Reading a minibinder interface on a Dictyobacter RNA methyltransferase domain

A leucine stands at the start of a target helix, just past a short loop, with a histidine beside it and an alanine one turn along. The target is the RNA 2-O ribose methyltransferase substrate binding domain-containing protein from Dictyobacter, possibly just one domain of it, and the binder is a 64-residue helical miniprotein. All structures and effects described here are model predictions, and none has been checked by experiment.

Target sequence: MEKQHHTQTEQHQRFSGFSDTIITHRTNPKIKQIRALLKSSERERTGLALVEGLRLVTEALRSPQRVRHLLVAPELLRSLHGQALLQEQRQKRLPCLYVSSEVFQSFSRKDNPQGIIVETHQRPDRRLHLKAEQPIVSGCGHK

Starting binder: SSELALYNSAVGIVAKLLKEKDKKERRRIYERELAKFIERFKNSPAFKKVLKELEESYREIEAQ

In silico complex, binder last:
């Protein structure tokens, strides 16, 4: 039958990281920028934040227009839940950076990180602030 | 391969669960999708392993 391009699109669903380069250096400029967001002054300066925790990442992905990057450590992303979140990223065509477990741990706030973090724009929407009590940055200092 | 289909189906079920915020509706989705999953894959060599992972994922989602 025909050699159609439909098959190529379907083959990308199986595994994260097929064609992706894993960042292994803590000195990578993008990684430095991400790690700086652990400081509140840098979050305020850039308007960016890190969201960590499968529940909080799930909520953050409901506002994909605010997502700057998904940060994924394939070595740590072992659960079906984590893989389902990565599948959603691919379906929504959200930017993703793949990192080694060592690099991921350099900007994670968790002792047992689950391998996925969202770098997101903070939302300045005053109308909805009352309803969004916890989910945007509550992983910061709470988890 | 059929093992790939097994894994991808389980990931897809979890993805559906994550999209639903209502606990009762999430349980209905889980029960319906689990029944189809078992019927389709119960004879797959990796079935028991992936089923356990799917059940653990559901419990984690419900504990949130």
């Amino acid at each position: 039958m025909e050699k159609q391009h439909h098959t190529q699109t379907e083959q990308h669903q199986r595994f994260s990281g097929f064609s992706d380069t894993i960042i292994t250096h803590r000195t990578n400029p993008k990684i430095k920028q991400i790690r700086a967001l652990l400081k509140s002054s840098e979050r305020e300066r850039t308007g960016l934040a890190l969201v960590e925790g499968l529940r909080l990442v799930t909520e953050a992905l409901r506002s994909p227009q605010r997502v700057r990057h998904l940060l994924v450590a394939p070595e740590l992303l072992r659960s079906l839940h984590g893989q389902a979140l990565l599948q959603e990223q691919r379906q929504k065509r959200l930017p993703c950076l793949y990192v080694s477990s060592e690099v991921f741990q350099s900007f994670s706030r968790k002792d047992n990180p689950q391998g996925i973090i969202v770098e997101t724009h903070q939302r300045p929407d005053r109308r909805l602030h009352l309803k969004a009590e916890q989910p945007i940055v509550s992983g910061c200092g709470h988890k | 391969s059929s093992e790939l289909a097994l894994y991808n189906s389980a990931v897809g079920i979890v993805a559906k669960l994550l999209k639903e915020k209502d606990k009762k509706e999430r349980r209905r989705i889980y029960e319906r999708e689990l029944a189809k999953f078992i019927e389709r894959f119960k004879n797959s060599p990796a079935f028991k392993k992936v089923l356990k992972e799917l059940e653990e994922s559901y419990r984690e989602i419900e504990a949130q």

That leucine is the target's Leu80, followed by His81, Gln83, Ala84 and Leu85. A neighbouring target helix supplies Arg55, Thr58, Glu59 and Arg62. The binder faces this site with its first and third helices. Every mutation is in the binder, and each variant is built on and compared with the current lead, initially the starting design.

1. Binder Leu18 lies against target His81 and Leu85, its backbone hydrogen-bonded to Arg62, while the terminal Gln64 touches target Arg55. Does Leu18Met + Gln64Asn reduce binding? Prediction: yes, it reduces it, so the starting design stays. Met18 and Asn64 keep the same packing partners, but the bond to Arg62 disappears. Flexible methionine may hold the helix end less firmly, though Asn64 could also contribute.

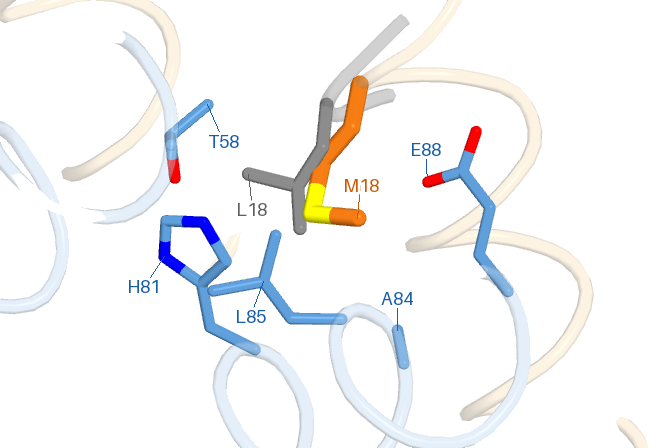
Leu18Met near target His81 and Leu85, with the old side chain gray, the new one orange and target residues blue. These views use one predicted model apiece and draw its polar contacts as dashes; the text follows the consensus of the predictions, so the two can differ.

2. Binder Val14 rests on target Leu80 and Ala84, and Lys21 sits against the like-charged target Arg62. Is Val14Ile + Lys21Glu an improvement over the current lead? Prediction: yes, an improvement, and both mutations carry forward. Ile14 also reaches His81, and Glu21 forms a salt bridge with Arg62, although binder Val11 loses touch with Gln87. Fuller hydrophobic packing and relief of repulsion are both plausible causes.

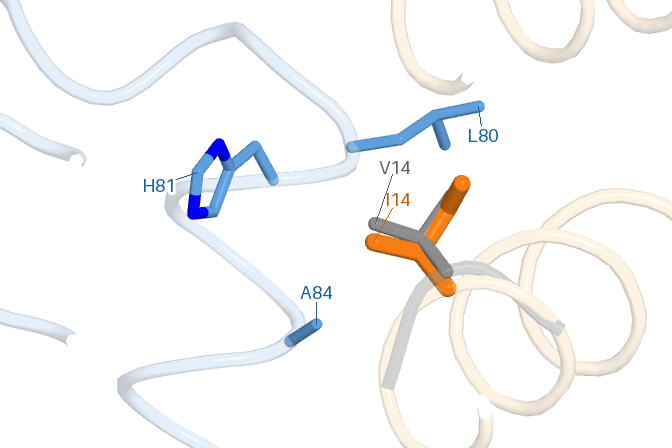
Val14Ile beside target Leu80, His81 and Ala84.

3. Binder Ala10 touches target Leu80, while Leu18 contacts His81, Leu85 and Arg62. Is Ala10Phe + Leu18Ile something you would regret ordering? Prediction: probably, since binding gets much worse, and the lead stands. The model cannot place this variant reliably. A phenyl ring may not fit where a methyl group meets Leu80, but the paired change leaves the cause open.

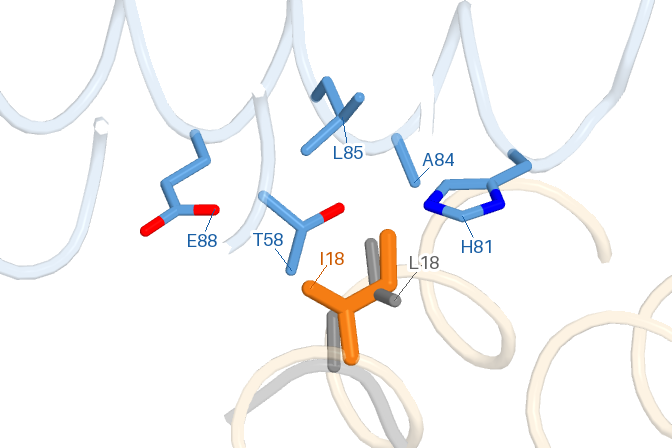
Leu18Ile, overlaid on the earlier design's pose, near target His81, Ala84 and Leu85.

4. Binder Tyr7 spreads across target Arg14, Leu80 and Gln83, whereas Ser57, on the third helix, only grazes Leu80 and His81. Where does Tyr7Val + Ser57Val land relative to the current lead? Prediction: below it, so neither is kept. Val57 packs on His81, but Val7 hardly reaches the target, and binder Leu54 leaves Leu80. Some new contacts form elsewhere, yet they seem not to replace the ring's broad coverage.

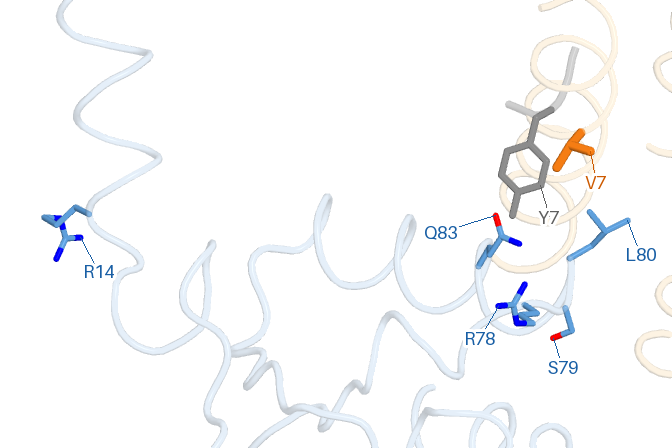
Tyr7Val beside target Arg14, Leu80 and Gln83.

5. Binder Ala15 brushes target Ala84 and Gln87, one turn from Leu18 and its contacts with His81, Leu85 and Arg62. What is the call on Ala15Trp + Leu18Ile: keep, cut or indifferent? Prediction: cut; binding worsens sharply. Trp15 packs on Ala84, Leu85 and Glu88 and hydrogen-bonds to the Ala84 backbone. However, Ile18 misses Leu85, binder Ala10 loses Leu80 and Val11 loses Gln83. The bulky ring may win its contacts by prying the helices out of their fit.

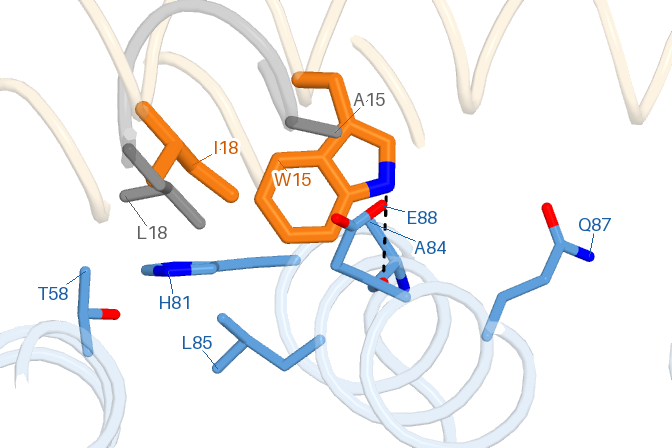
Ala15Trp and Leu18Ile near target His81, Ala84, Leu85 and Glu88.

6. Binder Glu21 forms a salt bridge with target Arg62, and Ala63 just skims target Arg55. How does Glu21Arg + Ala63Lys stack up against the current lead? Prediction: ahead of it, and this becomes the lead. Arg21 still packs on Arg62, despite their like charges, and makes a salt bridge with target Glu59. Lys63 finds no lasting partner. With an acid and a base side by side, this patch apparently accepts either charge, though an indirect benefit from Lys63 is possible.

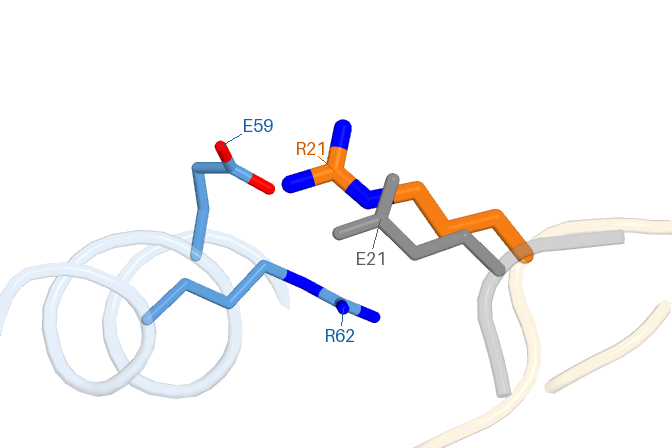
Glu21Arg beside target Glu59 and Arg62.

7. Binder Tyr7 covers target Arg14, Leu80 and Gln83, and Glu53 also leans on Leu80. Does Tyr7Arg + Glu53Ala reduce binding? Prediction: yes, it reduces it, and the lead is unchanged. Ala53 still touches Leu80, while Arg7 trades all the ring's packing for a hydrogen bond to the backbone of target Arg78. An exposed polar bond is probably a poor substitute for covering a hydrophobic side chain.

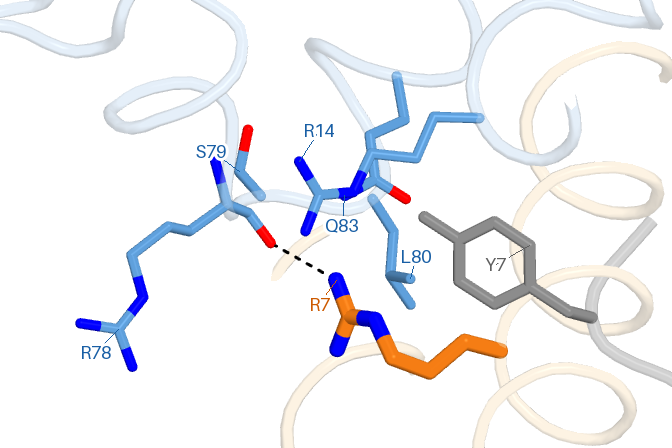
Tyr7Arg near target Arg78, Leu80 and Gln83.

8. Binder Val11 sits on target Gln83 and Ala84. Leu18 now nestles among target Thr58, His81 and Leu85, still bonded to Arg62. Is Val11Ile + Leu18Glu an improvement over the current lead? Prediction: no, it is a long step backward and is dropped. No dependable bound arrangement emerges. Burying a carboxylate against Leu85 would be costly, which makes Glu18 the likelier cause, though Ile11 is not tested alone.

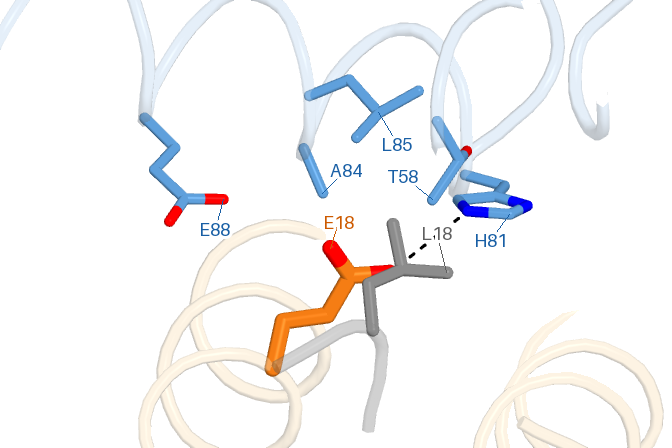
Leu18Glu among target Thr58, His81, Leu85 and Glu88.

9. Binder Ala15 makes only glancing contact with target Ala84 and Gln87, and Gln64 rests on target Arg55. Would you regret ordering Ala15Glu + Gln64Leu? Prediction: probably, as binding gets far worse, so both are discarded. Glu15 packs on Ala84, and Leu64 gives up Arg55 for a faint touch on Thr58. Binder Tyr7 also loses Gln83, and Leu18 loses Thr58. An acid near target Glu88 may be unwelcome, but the contacts do not fully explain so large a drop.

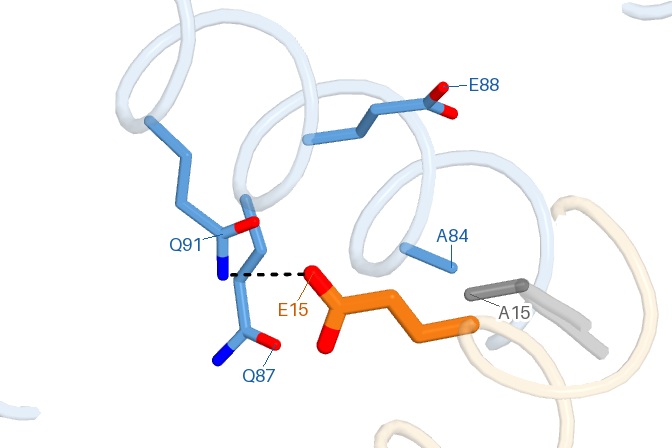
Ala15Glu near target Ala84, Gln87 and Glu88.

10. Binder Val11 meets target Gln83 and Ala84, while Leu18 fills the space by Thr58, His81 and Leu85. Where does Val11Phe + Leu18His land relative to the current lead? Prediction: far below it, and the lead remains. The model settles on no trustworthy complex. Phenylalanine may be too large where the helices approach closely, and histidine too polar for the leucine's place; either could suffice.

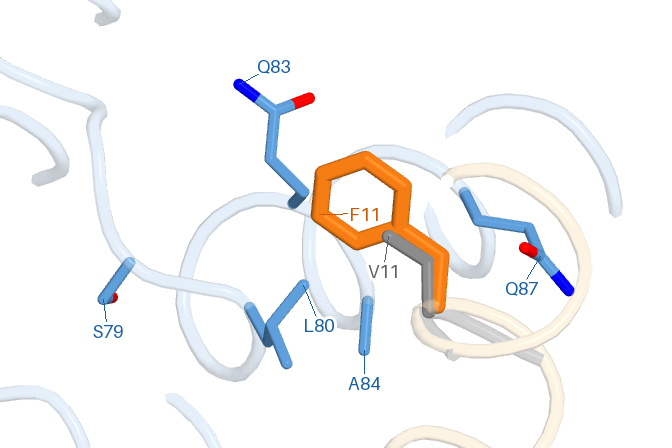
Val11Phe, superimposed on the earlier design's pose, near target Leu80, Gln83 and Ala84.

11. Binder Ala15 lightly touches target Ala84 and Gln87, next to Leu18 on Thr58, His81 and Leu85. Keep, cut or indifferent on Ala15Gly + Leu18Phe? Prediction: cut; binding worsens greatly. Phe18 retains the leucine's contacts and adds Ala84 and Glu88, Gly15 scarcely meets Ala84, and the binder shifts on the target. The ring may displace the helix, which glycine could also destabilize.

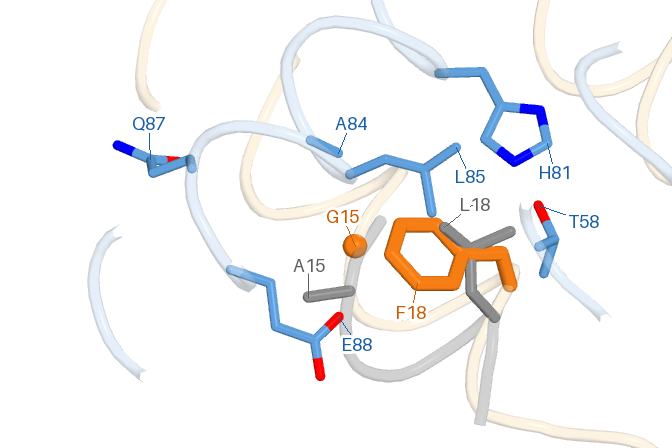
Ala15Gly and Leu18Phe near target His81, Ala84, Leu85 and Glu88.

12. Binder Tyr7 contacts target Arg14, Leu80 and Gln83, and Leu18 contacts Thr58, His81, Leu85 and Arg62. How does Tyr7Phe + Leu18Phe stack up against the current lead? Prediction: far behind it, so neither carries forward. Phe7 holds Leu80 and Gln83 but loses Arg14. Phe18 adds Ala84 but loses the Arg62 bond, and binder Ile14 parts from His81. Both Phe18 variants fare badly, suggesting that the ring crowds this spot.

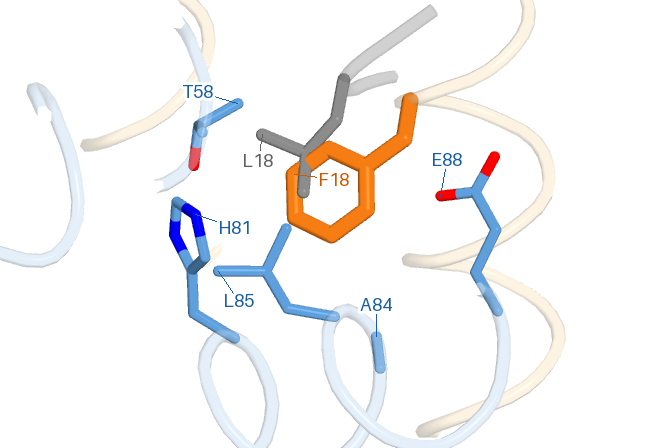
Leu18Phe among target Thr58, His81, Ala84 and Leu85.

13. Binder Tyr7 lies over target Arg14, Leu80 and Gln83, while Ser57 is at the fringe of Leu80 and His81. Does Tyr7Glu + Ser57Val reduce binding? Prediction: yes, it reduces it, and the lead stays. Val57 packs on His81, but Glu7 only skims Leu80. The binder moves, losing its bond to Arg62 and its salt bridge to Glu59. Uncovering Leu80 is a likely cost, although Val57, shared with variant 4, may contribute.

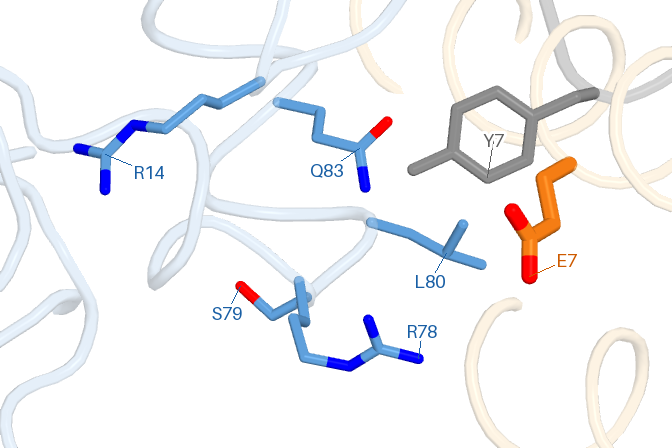
Tyr7Glu near target Arg14, Leu80 and Gln83.

14. Binder Leu18 packs on target Thr58, His81 and Leu85 and bonds to Arg62, while Ser57 hardly engages Leu80 and His81. Is Leu18Ile + Ser57Asp an improvement over the current lead? Prediction: yes, an improvement, and both are adopted. Ile18 exchanges Thr58 for Ala84, and binder Val11 gains Leu80. Asp57 hydrogen-bonds to the backbone of Leu80 and His81. Amide groups at the start of a helix lack partners within it, so a short carboxylate is well suited to capping them. That may explain the gain, though neither mutation is isolated. It also suggests that the partners of Ile18 hurt variants 3 and 5.

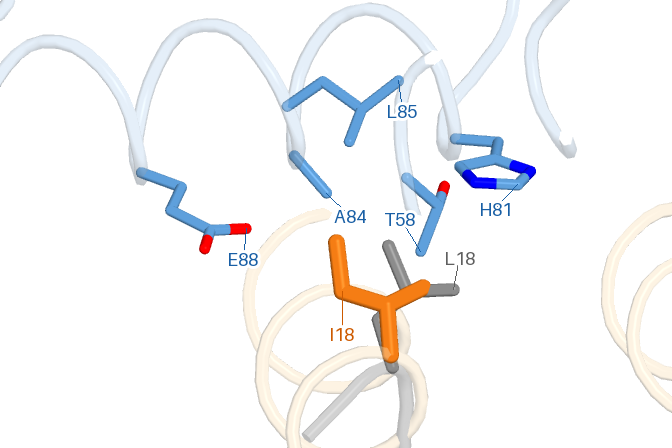
Leu18Ile beside target His81, Ala84 and Leu85.

15. Binder Ile14 packs on target Leu80, His81 and Ala84, whereas Glu60 has no persistent target contact. Is Ile14Glu + Glu60Met an order you would regret? Prediction: probably, because binding gets much worse, and the lead holds. The variant cannot be positioned with confidence. A charge in the hydrophobic centre of the interface is the more plausible cause.

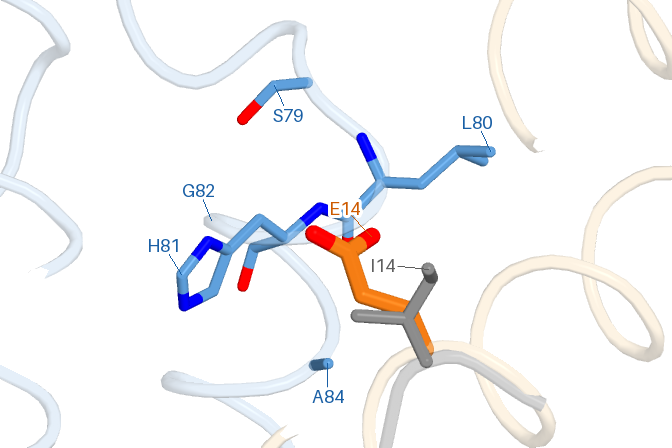
Ile14Glu, overlaid on the earlier design's pose, near target Leu80, His81 and Ala84.

16. Binder Ala15 grazes target Ala84 and Gln87. Arg21 lies against target Arg62, its Glu59 salt bridge no longer evident. Where does Ala15Leu + Arg21Tyr land relative to the current lead? Prediction: far below it, so both are dropped. There is no reliable complex to inspect. Every replacement of Ala15, larger or smaller, comes with a steep loss, hinting that alanine suits both the gap and the helix, but Tyr21 may share responsibility.

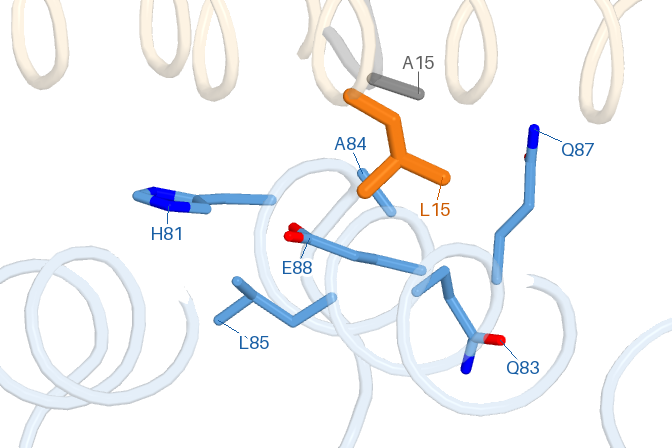
Ala15Leu, superimposed on the earlier design's pose, near target Ala84, Gln87 and Glu88.

17. Binder Tyr7 packs on target Leu80 and Gln83, with Ala10 also against Leu80. What is the call on Tyr7Ser + Ala10Trp: keep, cut or indifferent? Prediction: cut; binding worsens severely. No credible binding arrangement is found. Serine probably leaves Leu80 partly uncovered, while tryptophan, like phenylalanine in variant 3, may overfill position 10.

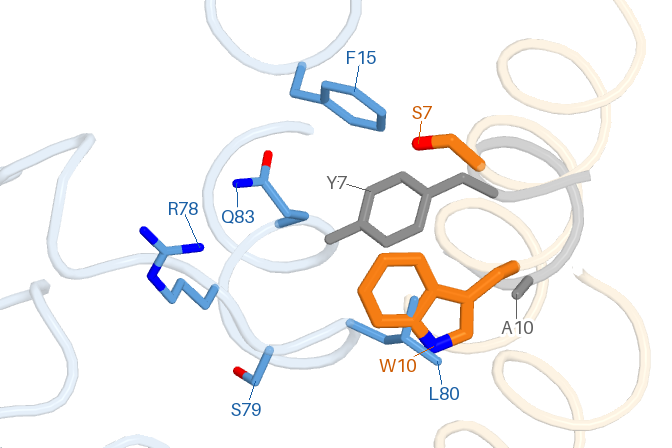
Tyr7Ser and Ala10Trp, overlaid on the earlier design's pose, near target Ser79, Leu80 and Gln83.

The best design overall is variant 14, which differs from the start by Val14Ile + Leu18Ile + Lys21Arg + Ser57Asp + Ala63Lys. It is predicted to bind far better than the starting design, and its interface is modelled with confidence.

Final binder: SSELALYNSAVGIIAKLIKERDKKERRRIYERELAKFIERFKNSPAFKKVLKELEEDYREIEKQ

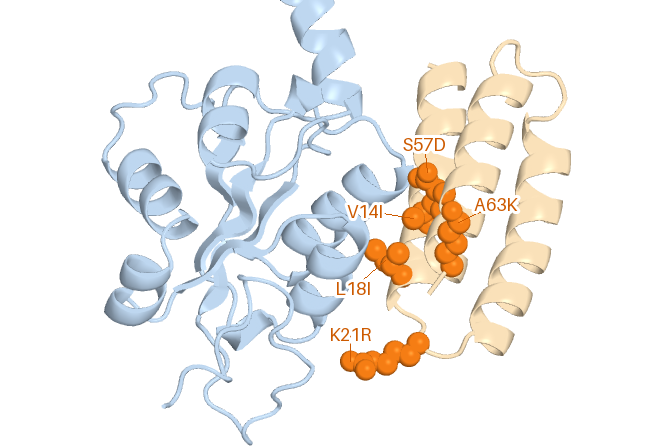
The whole final complex, with the target pale blue, the binder pale orange and side chains that differ from the start as orange spheres.

The predictions favor a binder that encloses target Leu80, here with Tyr7, Ala10, Val11 and Ile14 from the first helix and Glu53 and Leu54 from the third. They favor tyrosine at binder position 7, alanine at 10 and 15, and medium-sized, branched hydrophobic side chains at 11, 14 and 18, along the strip running from target Leu80 and His81 to Ala84 and Leu85.

Around that core, the favored design has Asp57 capping the target helix, a hydrogen bond from the backbone of position 18 to target Arg62, and another from Lys19 to target Gln91. Position 21 appears to accept glutamate or arginine.

Because mutations come in pairs, individual preferences remain inferences. With that caution, the predictions argue against losing the ring at position 7, placing bulky aromatics at 10, 11, 15 or 18, and burying charge at 14 or 18. They favor a close fit around Leu80 over extra contacts gained through bulk.